# Fitting a minibinder to an Aspergillus CENP-V/GFA protein

The surface covered by this 78-residue minibinder is a patchwork of loops and helical segments, with aromatic, aliphatic and polar side chains, that extends to the target's C-terminal tail. The target is a CENP-V/GFA domain-containing protein from Aspergillus.

Target sequence: MSTSSTSTNQPSQTSDTNRSSDPFVVQGTCYCQRTTYTTTAPLYGLTYCYCRMCRLLHGAPFAAFTNVESSHFHWARSDRLVEINLSQYATRTICGDCHSPMTMVYHAKSHEVGIVAVTVDERNSKGKVPETVGEHIFLESKPAWFVIPEDGGERSMGILERMRGVVPEGL

Starting binder: MLSPEEMKELYEKDPDKLAEILAKDPEFRKYFSEEELKELFKMYDDAQGQPKDSDTFVVFRLALGIILDKWIAYLESQ

The two are predicted to dock like this:
Amino acid sequence: MSTSSTSTNQPSQTSDTNRSSDPFVVQGTCYCQRTTYTTTAPLYGLTYCYCRMCRLLHGAPFAAFTNVESSHFHWARSDRLVEINLSQYATRTICGDCHSPMTMVYHAKSHEVGIVAVTVDERNSKGKVPETVGEHIFLESKPAWFVIPEDGGERSMGILERMRGVVPEGL
Amino acid sequence: MLSPEEMKELYEKDPDKLAEILAKDPEFRKYFSEEELKELFKMYDDAQGQPKDSDTFVVFRLALGIILDKWIAYLESQ
Repeated sequence: MSTSSTSTNQPSQTSDTNRSSDPFVVQGTCYCQRTTYTTTAPLYGLTYCYCRMCRLLHGAPFAAFTNVESSHFHWARSDRLVEINLSQYATRTICGDCHSPMTMVYHAKSHEVGIVAVTVDERNSKGKVPETVGEHIFLESKPAWFVIPEDGGERSMGILERMRGVVPEGL
Repeated sequence: MLSPEEMKELYEKDPDKLAEILAKDPEFRKYFSEEELKELFKMYDDAQGQPKDSDTFVVFRLALGIILDKWIAYLESQ
């Protein structure tokens, strides 16, 4: 570690997920690398959520989420994974060691996994987070000190109607 | 009785009040099944006192929107 070759003594990005012929599109990691995942399908969508829960849990003016079909999402290292249920409708995950937020899944829309966009390790992935923000939601809760980028994303003061899939069945 | 336009406006401004008005409307209650009404109003109850950007309130608001769309479509088809 103290020598200049500490990068050669740590698991490299190439040794963790890539030298096998694994058919992954994306890999992602928490800060400490103890919680990791792969996907076998491209990521889709990019949403910035400004609600208070997202801002506080992510320590930021918003949380950025991208998505993958759940059948294509695979935990690679999950020994330190912690599930957080702050409502009856969604489960969030974090790394129990470094506390990086990792995913969010609405229970009624469990065919999608919401990936915290900054966990995507694009350097070591074939795929990437979509480059264009598709939407900003809960702008009514945005901090006054934050200026929204001019990125062409759809702007909503609240949630978008197309997210009705988070409502439990029976309606 | 609120018009479809008035209901849409109230939905955006104060979804709790819209739900309360519809709960007392005999024709609304007759049109929907007992199961649909019970589910909607359980979500309404759970949402009381919750921040408008909480998951619980969001699910209530979206459920009400689904029900409202069906109700308005029925009214406009009469």

The binder faces this surface with helix 4, helix 5 and the loop between them. Each step makes one swap in the parent, meaning the best design so far. All structures, and all judgments of stronger, weaker or unchanged binding, are computed rather than measured.

## Helix 5 and the loop leading into it

Step 1. What happens to binding in the Thr56Glu variant?

Result: It likely goes up, and this variant becomes the parent. In binder helix 5, Thr56 rests against target Tyr89, whereas Glu56 only grazes the target stretch from Leu86 to Tyr89. Neighbouring binder Asp55 gains a contact with Tyr89, but the contacts do not clearly explain the benefit.

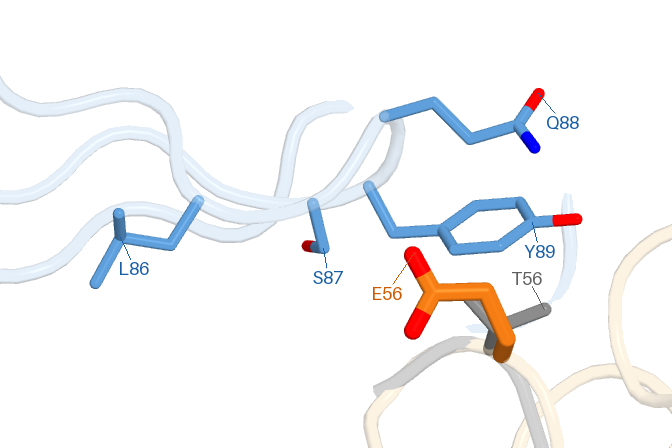
Thr56Glu, with the old side chain in gray, the new one in orange, and target Leu86, Ser87, Gln88 and Tyr89 in blue. These views use one predicted model apiece and draw its polar contacts as dashes; the discussion ignores those that don't recur across predictions.

Step 2. Would the Asp53Arg variant be preferred over the parent for engaging the target?

Result: No, the parent is predicted to bind far better. Binder loop residue Asp53 lies against target Cys51 and Phe138, and hydrogen-bonds to target Ser141 and the backbone of target Arg52. The variant cannot be placed reliably. A long, positive side chain probably cannot replace a compact hydrogen-bond acceptor here.

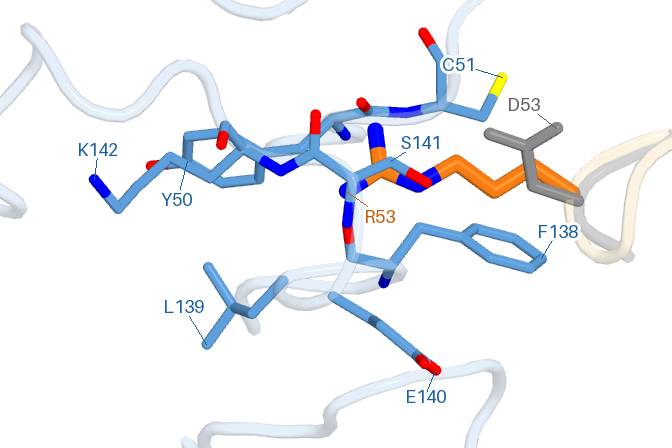
Asp53Arg laid onto the parent's pose, near target Cys51, Phe138 and Ser141.

Step 3. Does Val58Tyr make the binder stick better to the target?

Result: No, it makes predicted binding much worse, so the parent stays. Val58 of binder helix 5 meets the hydrophobic target pair Phe138 and Ile159. With tyrosine, no trustworthy binding arrangement emerges, perhaps because its rigid ring and polar tip fit this patch poorly.

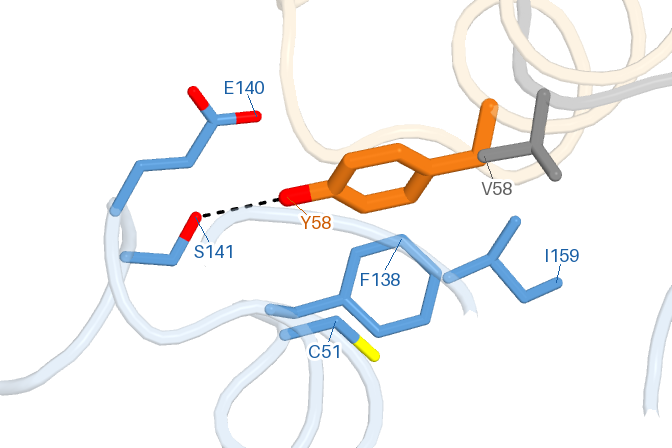
Val58Tyr with target Cys51, Phe138, Glu140, Ser141 and Ile159.

Step 4. Verdict on Val58Met?

Result: Highly beneficial in the prediction, and the swap is kept. Binder Met58 retains valine's contacts with target Phe138 and Ile159 and also reaches Tyr106 and Val166. Elsewhere, the backbone of binder Gly65 gains a hydrogen bond to target Arg164. A flexible, nonpolar chain seems to fill space that valine cannot reach and tyrosine cannot adapt to.

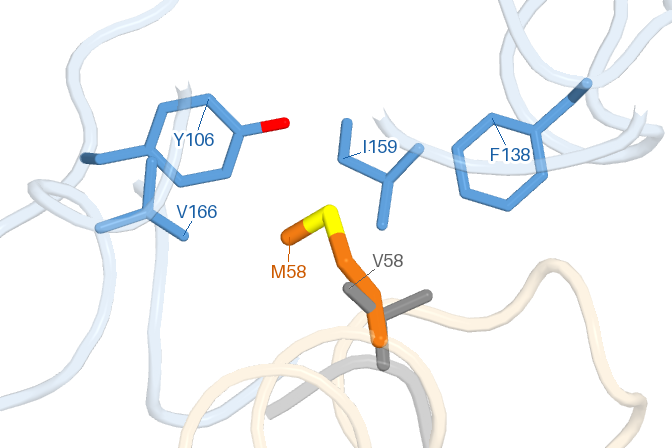
Val58Met among target Tyr106, Phe138, Ile159 and Val166.

Step 5. What happens to binding with Leu62Asp?

Result: It likely drops sharply, and the swap is discarded. One helical turn beyond Met58, binder Leu62 nestles against target Ile159, Arg164 and Val167. The aspartate variant has no dependable pose, plausibly because burying a charge among these largely nonpolar contacts is costly, even with an arginine nearby.

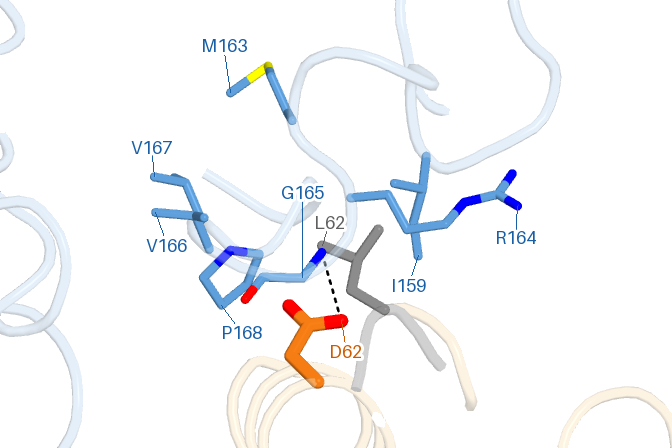
Leu62Asp with target Ile159 and the stretch from Met163 to Pro168.

Step 6. Would Arg61Gln be preferred over the parent?

Result: Yes, it is predicted to bind better and becomes the parent. Arg61 in binder helix 5 has no consistent target partner, while Gln61 leans on target Ile159. Binder Met58 and Leu62 both pick up target Met163, and binder Ala63 gains target Val167 as Leu62 loses it. The shorter, neutral side chain may let the helix settle more snugly.

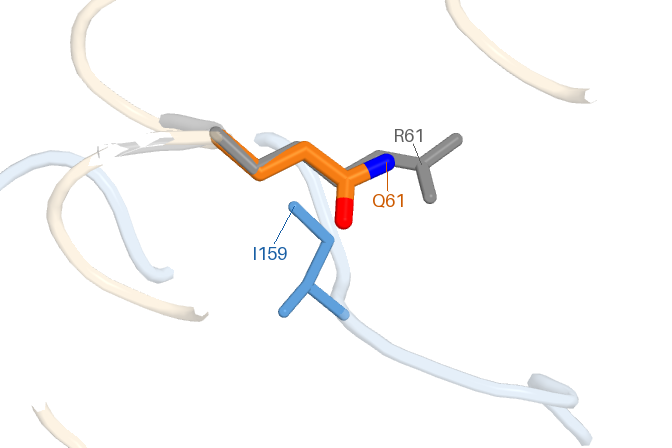
Arg61Gln beside target Ile159.

Step 7. Does Asp53Asn help the binder hold on to the target?

Result: No, modelled binding is far weaker, so Asp53 stays. The parent's aspartate hydrogen-bonds to target Ser141 and the target Arg52 backbone, but the variant's placement is uncertain. Asparagine is nearly the same size, so this result, together with the arginine one, suggests that the negative carboxylate itself matters.

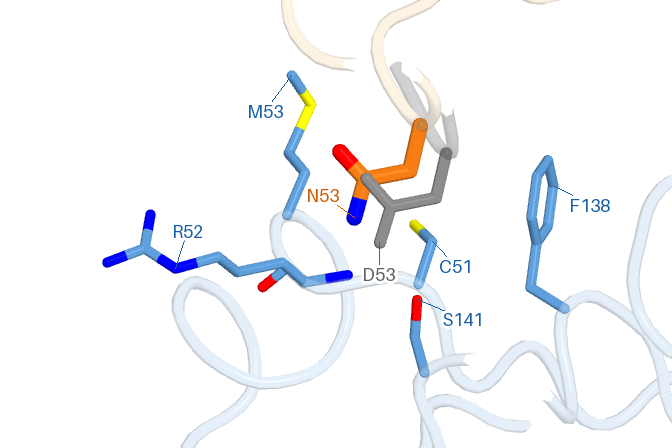
Asp53Asn with target Cys51, Arg52, Met53, Phe138 and Ser141.

Step 8. Verdict on Asp55Phe?

Result: Predicted to be severely detrimental, and not kept. Near the start of binder helix 5, Asp55 touches and hydrogen-bonds to target Ser87. The variant yields no convincing complex. Phenylalanine's side chain cannot make that bond and needs much more room, and either could account for the loss.

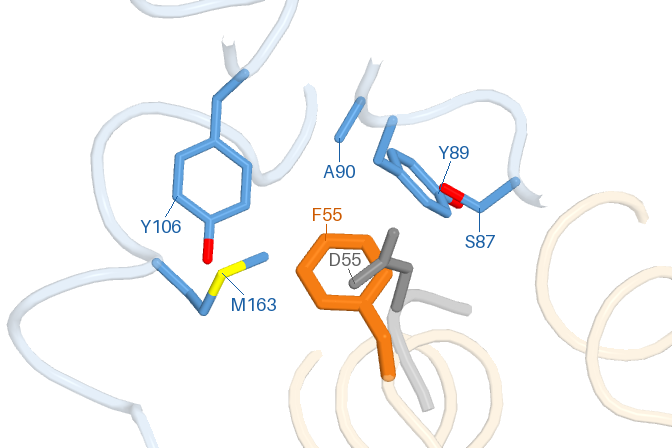
Asp55Phe near target Ser87, Tyr89, Ala90, Tyr106 and Met163.

Step 9. What happens to binding in the Glu56Leu variant?

Result: It likely falls a long way, and the parent keeps Glu56. This glutamate only skims target Leu86 to Tyr89, whereas leucine sits against Tyr89, as threonine did. Both residues that pack there fare worse than glutamate, which points to a preference for negative charge or strong polarity, though the contacts do not show why.

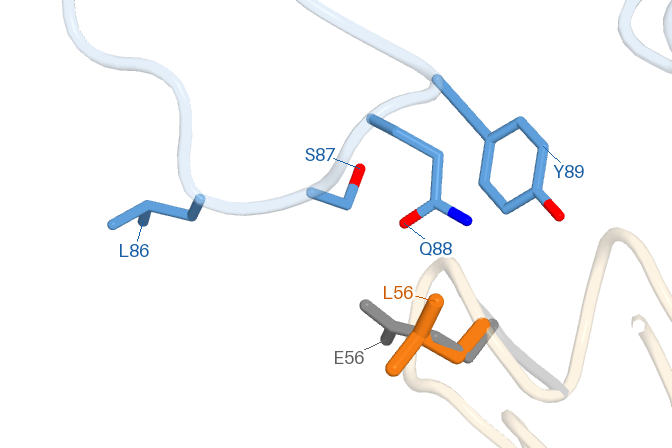
Glu56Leu alongside target Leu86, Ser87, Gln88 and Tyr89.

## Helices 4 and 5 along the target's C-terminal stretch

Step 10. Would Glu39Lys be preferred over the parent for engaging the target?

Result: Yes, it is expected to bind better and is carried forward. Glu39 in binder helix 4 scarcely meets target Gly170 and Leu171. Lys39 hydrogen-bonds to the backbone of target Glu169 and lies against Gly170, while binder Ile66 gains contact with Leu171. Lysine can donate a hydrogen bond to a backbone carbonyl, and its charge probably suits the acidic end of the target chain.

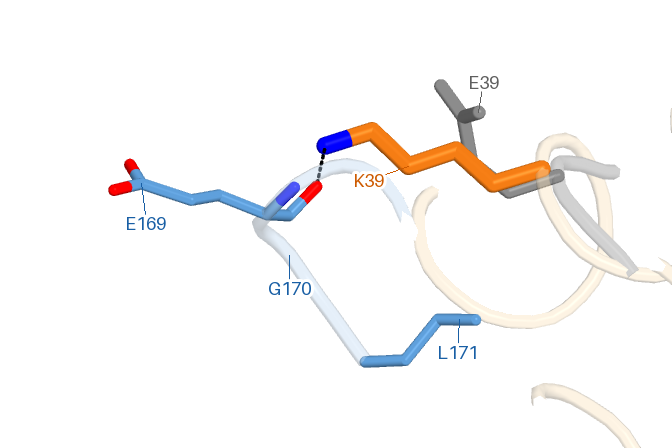
Glu39Lys next to target Glu169, Gly170 and Leu171.

Step 11. Does Leu62Phe make the binder stick better?

Result: No, computed binding is much worse, and Leu62 stays. In this parent, the leucine contacts target Ile159, Met163 and Arg164. Phenylalanine keeps these and adds Leu160, Glu161 and Val167. However, binder Met58 trades target Met163 for Val166, binder Gln61 loses Ile159, and binder Ala63 loses Val167. The ring appears to gain its contacts by disturbing its neighbours' fit.

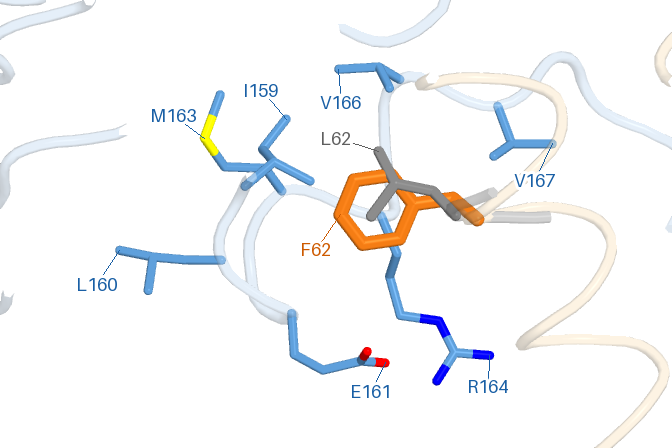
Leu62Phe with target residues including Ile159, Leu160, Glu161, Met163, Arg164 and Val167.

Step 12. Verdict on Lys42Ser?

Result: Neutral for predicted binding, so the parent is unchanged. Neither lysine nor serine makes a lasting target contact from this position in binder helix 4, which probably explains why the loss of length and charge matters so little.

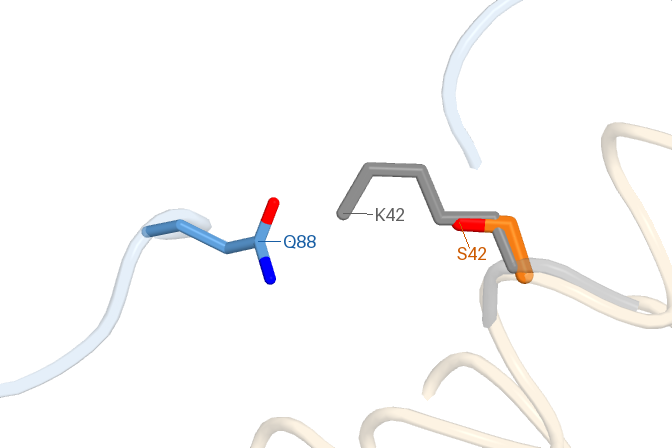
Lys42Ser shown with target Gln88.

Step 13. What happens to binding with Leu62Ala?

Result: It likely goes down steeply, and the swap is dropped. Binder Ala62 still touches target Arg164 but lacks leucine's contacts with Ile159 and Met163. Taken with the aspartate and phenylalanine results, this suggests that the site needs a nonpolar side chain of intermediate size.

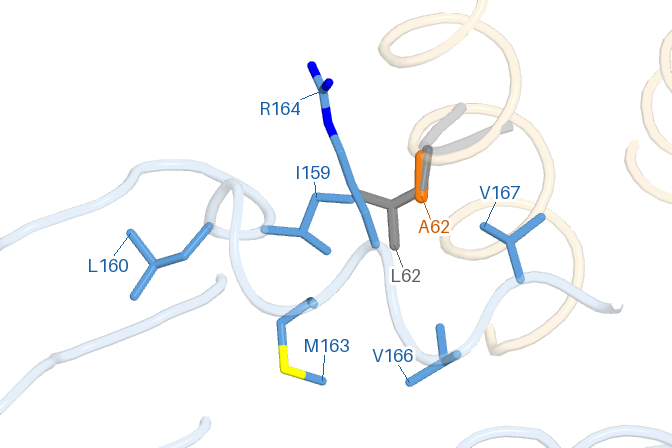
Leu62Ala with target residues including Ile159, Met163 and Arg164.

Step 14. Would the Met43Trp variant be preferred over the parent?

Result: No, the parent is modelled to bind far better. Met43 in binder helix 4 rests on target Pro168 and Leu171. Tryptophan keeps both and adds target Val167, but binder Ile66 loses its own contact with that valine. The bulky indole may unsettle how the target's tail lies across the two helices.

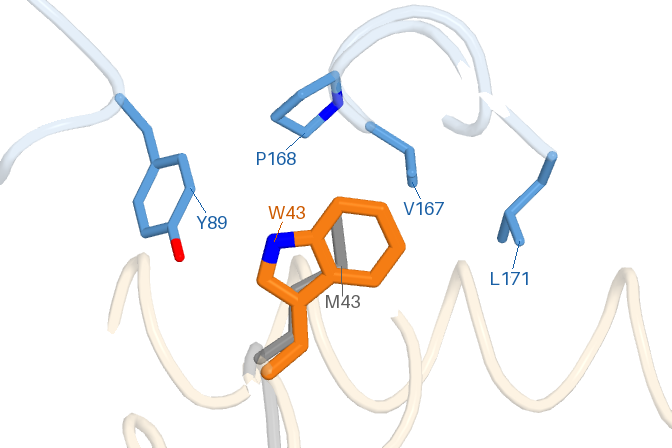
Met43Trp with target Tyr89, Val167, Pro168 and Leu171.

## The rim of the interface

Step 15. Does Lys52Arg tighten the binder's grip on the target?

Result: No, predicted binding stays roughly where it was, and the parent is retained. At position 52 of the binder loop, lysine and arginine both just brush target Phe138. Binder Met43 gains a contact with target Val167, without evident benefit. Two long, positive side chains seem interchangeable here.

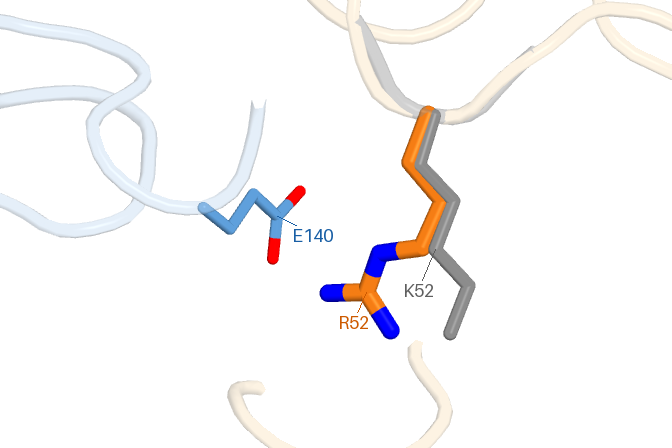
Binder Lys52Arg shown with target Glu140.

Step 16. Verdict on Glu36Arg?

Result: Predicted to be neutral, and not carried forward. Glu36 in binder helix 4 makes only glancing contact with target Gly170 and Leu171. Arg36 settles against Leu171, as does binder Ala63. These added contacts with the very last target residue apparently contribute little.

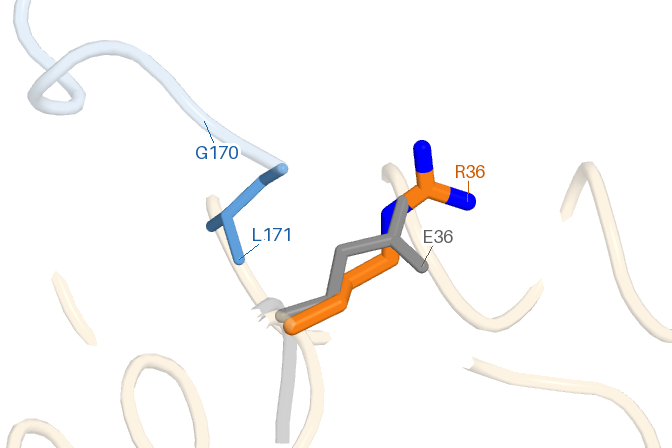
Glu36Arg beside target Gly170 and Leu171.

## The interface as a whole

The best design overall is Glu39Lys/Thr56Glu/Val58Met/Arg61Gln, which is predicted to bind far better than the starting binder and has a confidently modelled interface.

Final binder: MLSPEEMKELYEKDPDKLAEILAKDPEFRKYFSEEELKKLFKMYDDAQGQPKDSDEFMVFQLALGIILDKWIAYLESQ

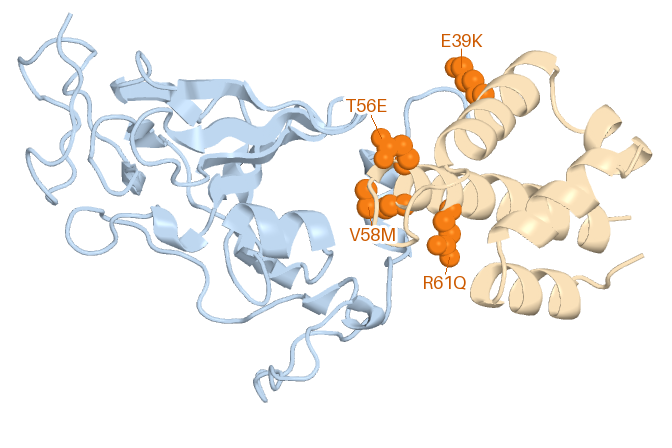
The final complex, with the target in pale blue, the binder in pale orange, and the side chains changed by Glu39Lys/Thr56Glu/Val58Met/Arg61Gln as orange spheres.

The predictions favor a closely fitted nonpolar centre on binder helix 5. Flexible methionine at 58 covers target Tyr106, Phe138, Ile159 and Met163, while medium-sized leucine at 62 covers Ile159, Met163 and Arg164. Beside them, neutral glutamine at 61 is preferred to arginine.

Around this centre, they favor specific charged residues on the binder: Asp53 for target Ser141 and the Arg52 backbone, Asp55 for target Ser87, glutamate at 56, and Lys39 for the target Glu169 backbone. Binder Met43 supports the target's tail. The model also shows a hydrogen bond from binder Asp46 to target Gln88 and a salt bridge from binder Asp69 to target Arg164, though no swap tests them. Binder positions 36, 42 and 52 each tolerate the one swap tried.

The predictions argue against aromatic bulk at binder positions 43, 55, 58 and 62, a tiny or acidic residue at 62, leucine at 56, and loss of the carboxylate at 53. They favor side chains that match their site in size and polarity over those that merely touch more of the target.